Editing a minibinder against ribosomal protein S25e

The starting design is a 69-residue minibinder that rests its second and third helices, and the loop between them, against 30S ribosomal protein S25e from a Thermoprotei archaeon. All structures and outcomes here are computed predictions, with no binding measured.

Target: MGGTKKKTISQMEKQQKLKERKEKEKAERERRKREEKEQRDRSVKMVAASEEQIKIIEQEALNNGYVTPYTVASKLNVRLSVAKILLRDAEARGVIRLVSKSPRAIIYAPAKVAVAASAK

Starting binder: SPFVRASRRLARAMIRRGKRPMARSFLRMLDDIRNGRYPDDEDEPGVSDEMMMRDYRDIIRALRRILAQ

The binder's second helix lies along target Asn63, Asn64, Tyr66 and Tyr70. Its acidic loop meets target Arg79, Leu80 and Lys84, and its third helix crosses target Val99, Arg104 and Ile107. Each mutant is compared with the working design, the best so far.

How does Pro21→Tyr/Arg65→Met alter the interaction with the target?

Prediction: It is greatly diminished. In the second helix, Pro21 rests against target Asn63, which tyrosine only grazes. In the third, methionine touches target Val99 but lacks arginine's hydrogen bond to its backbone. Neither edit can be blamed separately.

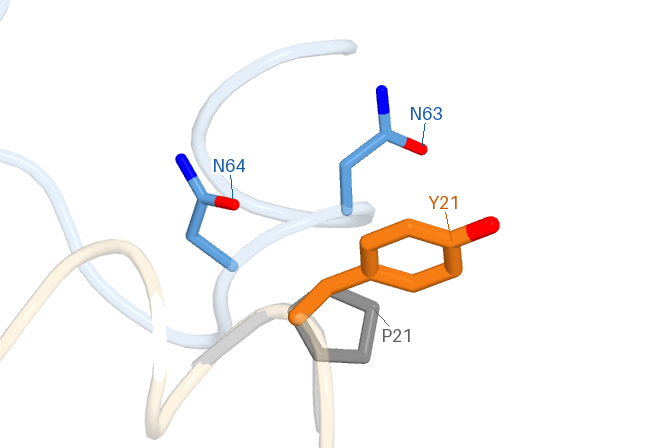
Pro21→Tyr near target Asn63 and Asn64, with the old side chain overlaid in gray, the new in orange and target residues in blue. Dashes in these pictures mark polar contacts in a single prediction; the discussion ignores those that don't recur across predictions.

Where does Pro21→Asn stand relative to the working design?

Prediction: About level, so proline stays. Asparagine only brushes target Asn63 and Asn64, suggesting that proline's packing contributes little.

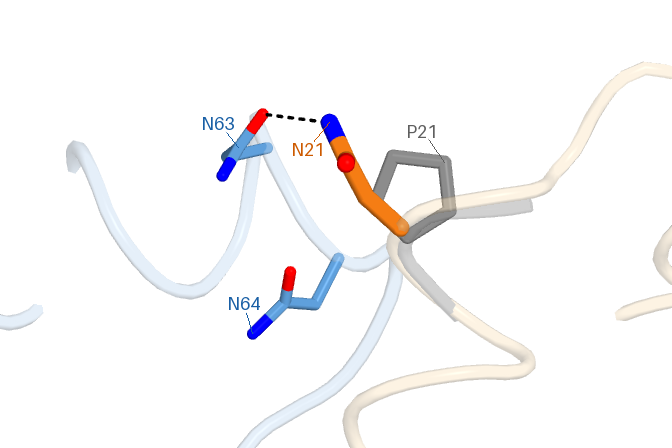
Pro21→Asn beside target Asn63 and Asn64.

Does Leu63→Arg give the binder better affinity?

Prediction: No, far poorer affinity. Leu63, in the third helix, lies against target Tyr66, and the mutant cannot be placed reliably. A long, charged side chain probably suits this nonpolar contact badly.

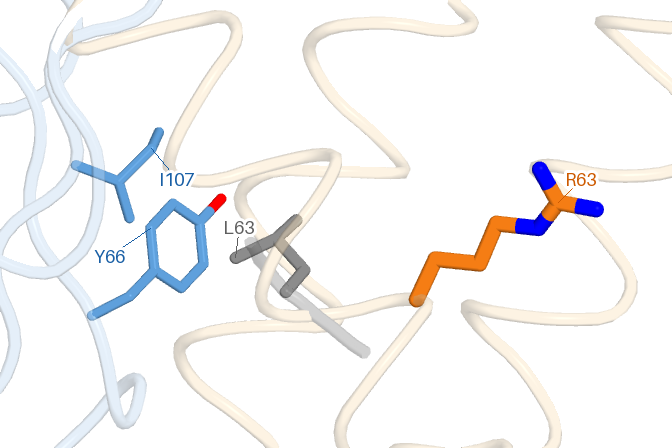
Leu63→Arg overlaid on the earlier pose, with target Tyr66 and Ile107.

Is Pro21→Leu bad news for binding?

Prediction: Neither good nor bad, and it is not kept. Leucine sits against target Asn63 as proline does, apparently an adequate nonpolar substitute.

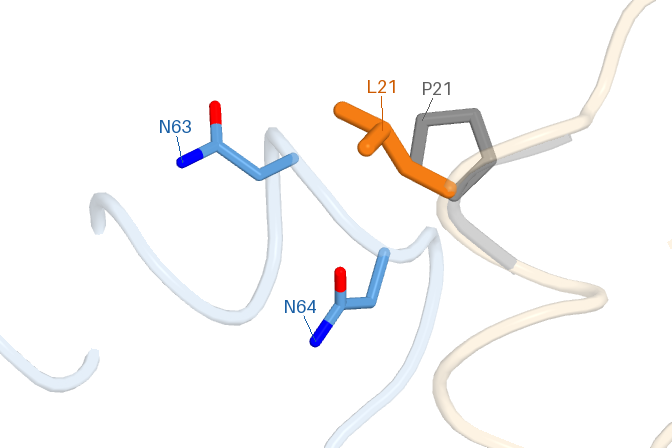
Pro21→Leu beside target Asn63 and Asn64.

What is the binding consequence of Pro39→Tyr?

Prediction: Negligible. Loop residue Pro39 touches target Tyr70 and Leu80, whereas tyrosine meets target Arg104. Binder Met29 gains contact with target Tyr66, while binder Asp41 and Asp43 lose their salt bridges to target Lys84. Gains and losses may cancel, and proline stays.

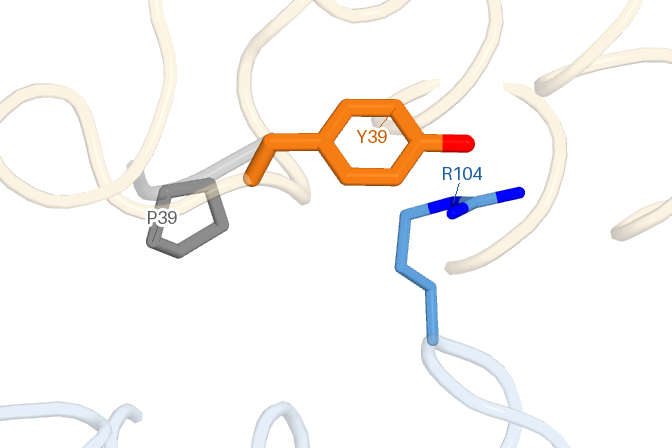
Pro39→Tyr with target Arg104, the old binder overlaid on the new pose.

True or false: with Asp43→Leu/Ala62→Tyr, the binder binds less well?

Prediction: True, far less well. No dependable pose emerges. Leucine cannot keep the loop aspartate's salt bridge to target Lys84, and tyrosine may crowd the spot where third-helix Ala62 meets target Ile107. Either edit could be responsible.

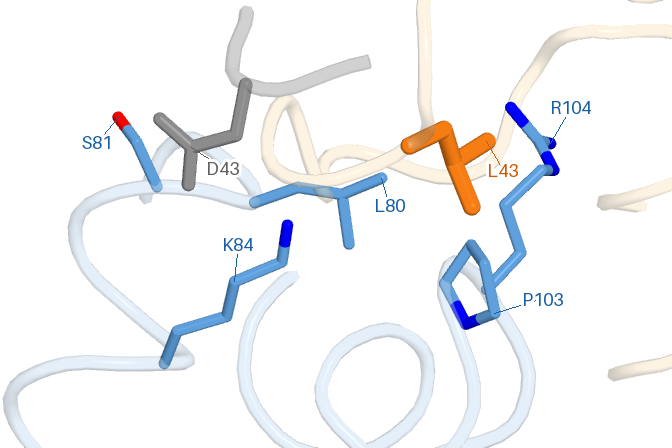
Asp43→Leu overlaid on the earlier pose, near target Leu80, Lys84 and Arg104.

How does Arg28→Ala alter the interaction?

Prediction: It is diminished. Arg28, in the second helix, only skims target Tyr70, and alanine makes no lasting contact. Binder Asp43 also loses its salt bridge to target Lys84, but the local contacts do not readily explain the decline.

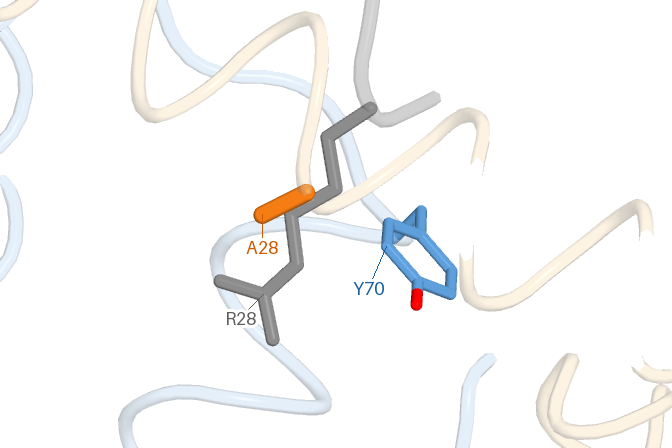
Arg28→Ala near target Tyr70.

Where does Asp41→Met/Ala62→His stand against the working design?

Prediction: Far behind. In the loop, methionine gives up aspartate's contact with target Leu80 and salt bridge to Lys84. Histidine still touches target Ile107 and adds a hydrogen bond to Ser100, but the binder shifts, and its Asp32 and Pro39 lose interactions with target Tyr70. Lost charge, added bulk or both may be the cause.

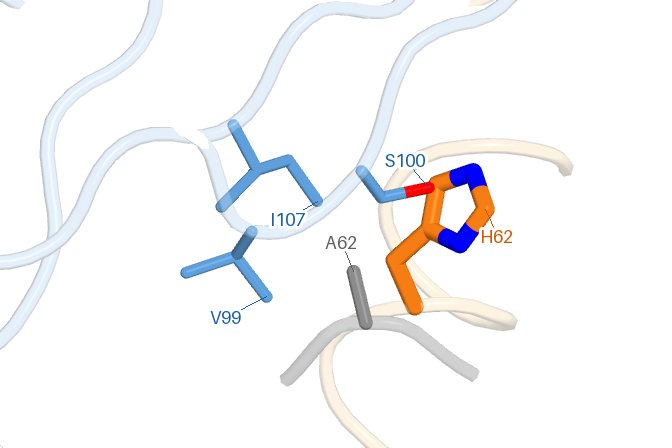
Ala62→His among target Val99, Ser100 and Ile107.

Does Glu42→Tyr give better affinity than the working design has?

Prediction: No, poorer affinity. This loop glutamate forms a salt bridge with target Arg79 and a hydrogen bond with Ser81. Tyrosine instead lies against target Leu80 and Arg104, hydrogen bonding to the latter's backbone, while binder Asp41 loses its bridge to target Lys84. The charge pairs seem worth more than the ring's new contacts.

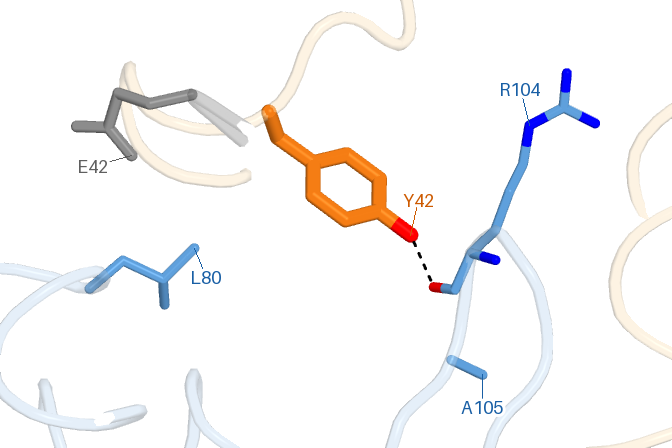
Glu42→Tyr with target Leu80, Arg104 and Ala105, the old binder overlaid on the new pose.

Is Met22→Leu bad news for binding?

Prediction: Yes, very bad news. Met22, in the second helix, nestles against target Asn64 and Tyr66, and with leucine the binder's placement becomes uncertain. Both are hydrophobic, so the site may need methionine's flexible, unbranched shape.

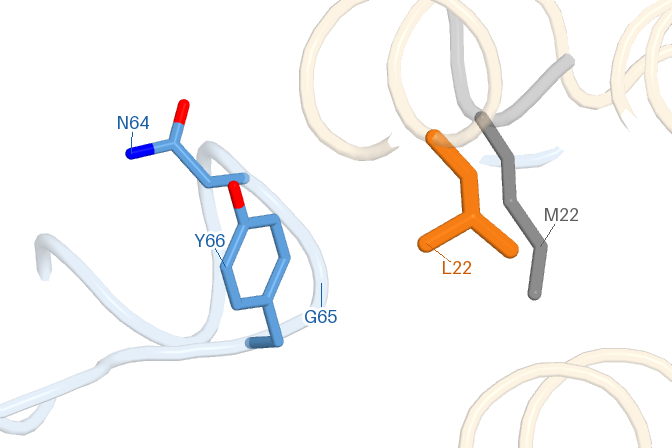
Met22→Leu beside target Asn64, Gly65 and Tyr66.

What is the binding consequence of Glu44→Leu/Met51→Asp?

Prediction: Improvement. In the loop, leucine keeps glutamate's contact with target Pro103 and adds Arg104. In the third helix, Met51 has no steady partner, while aspartate just reaches target Arg104. Nonpolar packing and charge attraction may both help, though their shares are unknown. Both edits enter the working design.

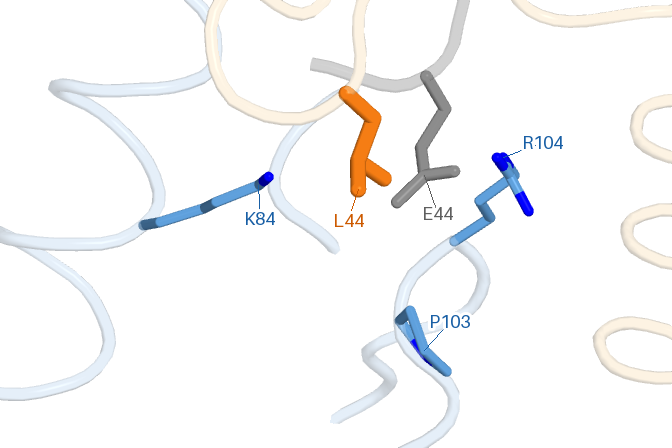
Glu44→Leu with target Lys84, Pro103 and Arg104.

True or false: with Ile59→Val, the binder binds less well than the new working design?

Prediction: True, much less well. Ile59, in the third helix, fits against target Ala105 and Ile107. Valine, one carbon smaller, holds no steady contact, and the binder adopts a different pose. Isoleucine's extra reach probably helps seat the helix.

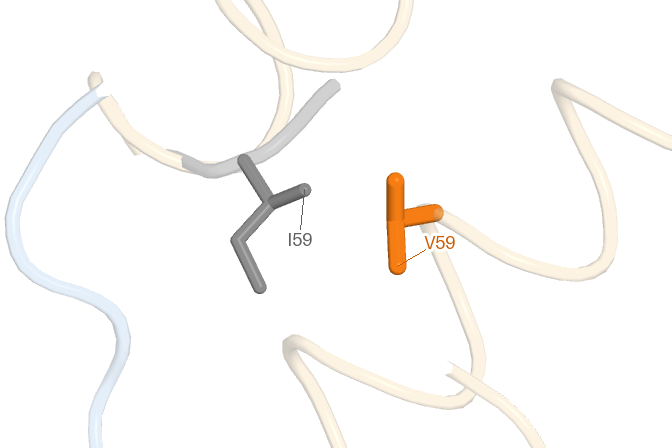
Ile59→Val, with the old binder overlaid on the new pose.

How does Asp55→Met alter the interaction?

Prediction: It is enhanced, and the edit is kept. In the working design, third-helix Asp55 touches target Arg104 without the salt bridge it has in the starting design. Methionine touches the same residue and may better suit the hydrocarbon stretch of arginine's side chain.

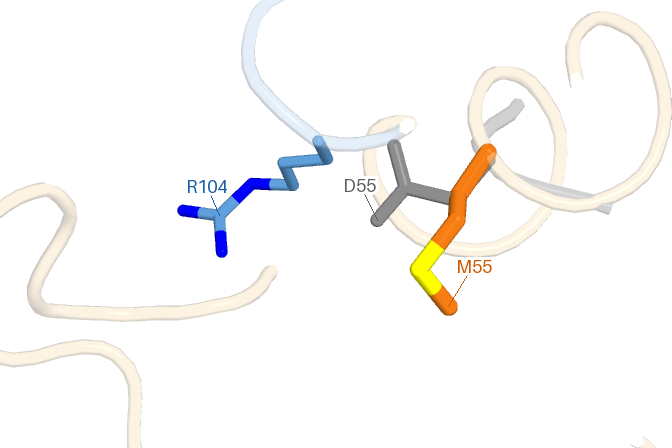
Asp55→Met beside target Arg104.

Where does Gly46→Pro stand relative to the working design?

Prediction: Ahead, so it is carried forward. Gly46 makes a backbone hydrogen bond with target Arg104, which proline merely grazes. Binder Pro45 gains such a bond as Leu44 loses its own. These exchanges do not clearly explain the gain, but proline may stiffen the loop in a useful shape.

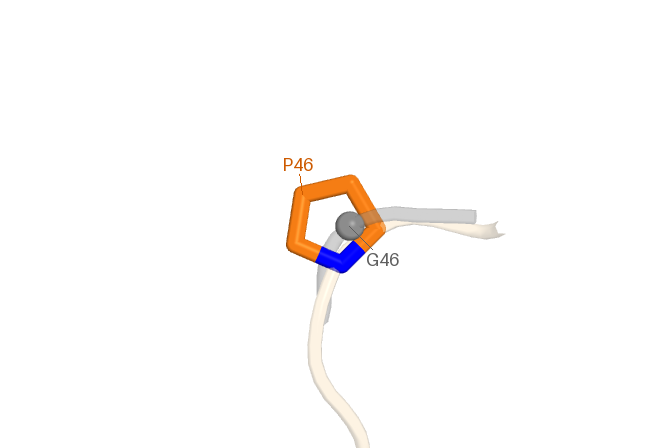
Gly46→Pro in close-up.

Does Ser25→Asn/Arg65→Glu give the binder better affinity?

Prediction: No, poorer affinity. In the second helix, asparagine retains serine's packing against target Asn64 and Tyr66 and the backbone hydrogen bond to Tyr66, but loses the other hydrogen bond to that residue. Glutamate forfeits arginine's bond to the backbone of target Val99. Either loss could matter.

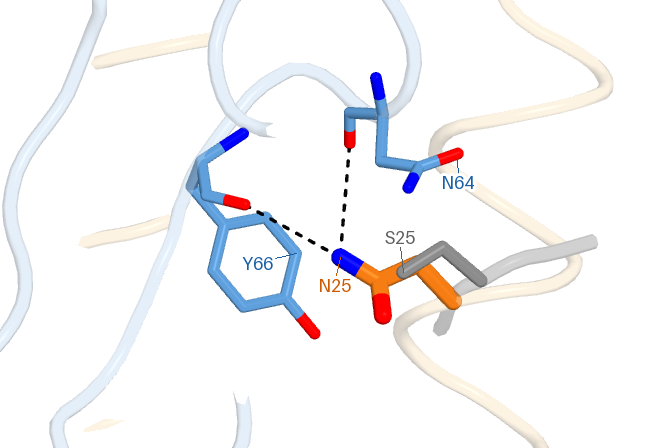
Ser25→Asn beside target Asn64 and Tyr66.

Is Asp51→Trp bad news for binding?

Prediction: Yes, very bad news. By now Asp51 forms a salt bridge with target Arg104. Tryptophan keeps contact but cannot pair charges, and binder Arg54 comes close to that arginine, probably repelling it. The binder's loop also loses interactions with target Ser81, Lys84 and Pro103.

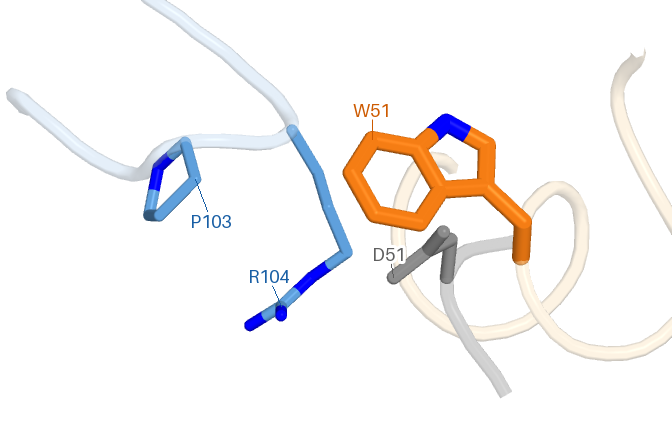
Asp51→Trp near target Pro103 and Arg104.

The best design overall carries Glu44→Leu/Gly46→Pro/Met51→Asp/Asp55→Met. It is predicted to bind far better than the starting design, with a confidently modelled interface.

Final binder: SPFVRASRRLARAMIRRGKRPMARSFLRMLDDIRNGRYPDDEDLPPVSDEDMMRMYRDIIRALRRILAQ

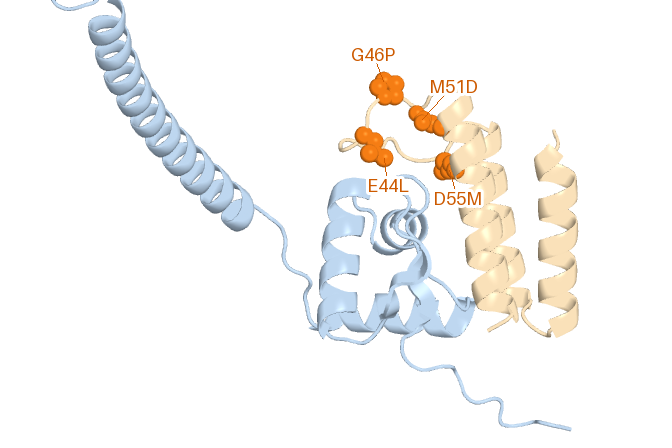
The final complex, with the target pale blue, the binder pale orange and the changed side chains as orange spheres.

The predictions favor surrounding target Arg104 with nonpolar side chains at binder positions 44 and 55, an acid at 51 and a loop proline at 46. They also favor closely fitted hydrophobic residues: binder Met22 and Leu63 against target Tyr66, and binder Ile59 against target Ile107. Binder Glu42 is worth keeping opposite target Arg79, as is binder Arg28, for less clear reasons. Paired edits suggest, less firmly, retaining binder Asp41 and Asp43 near target Lys84, a small residue at binder position 62, and the hydrogen bonds of binder Ser25 and Arg65.

Binder positions 21 and 39 tolerate some change. The predictions disfavor a positive charge at 63, branching at 22, shortening at 59, and aromatic rings in place of the acids at 42 and 51.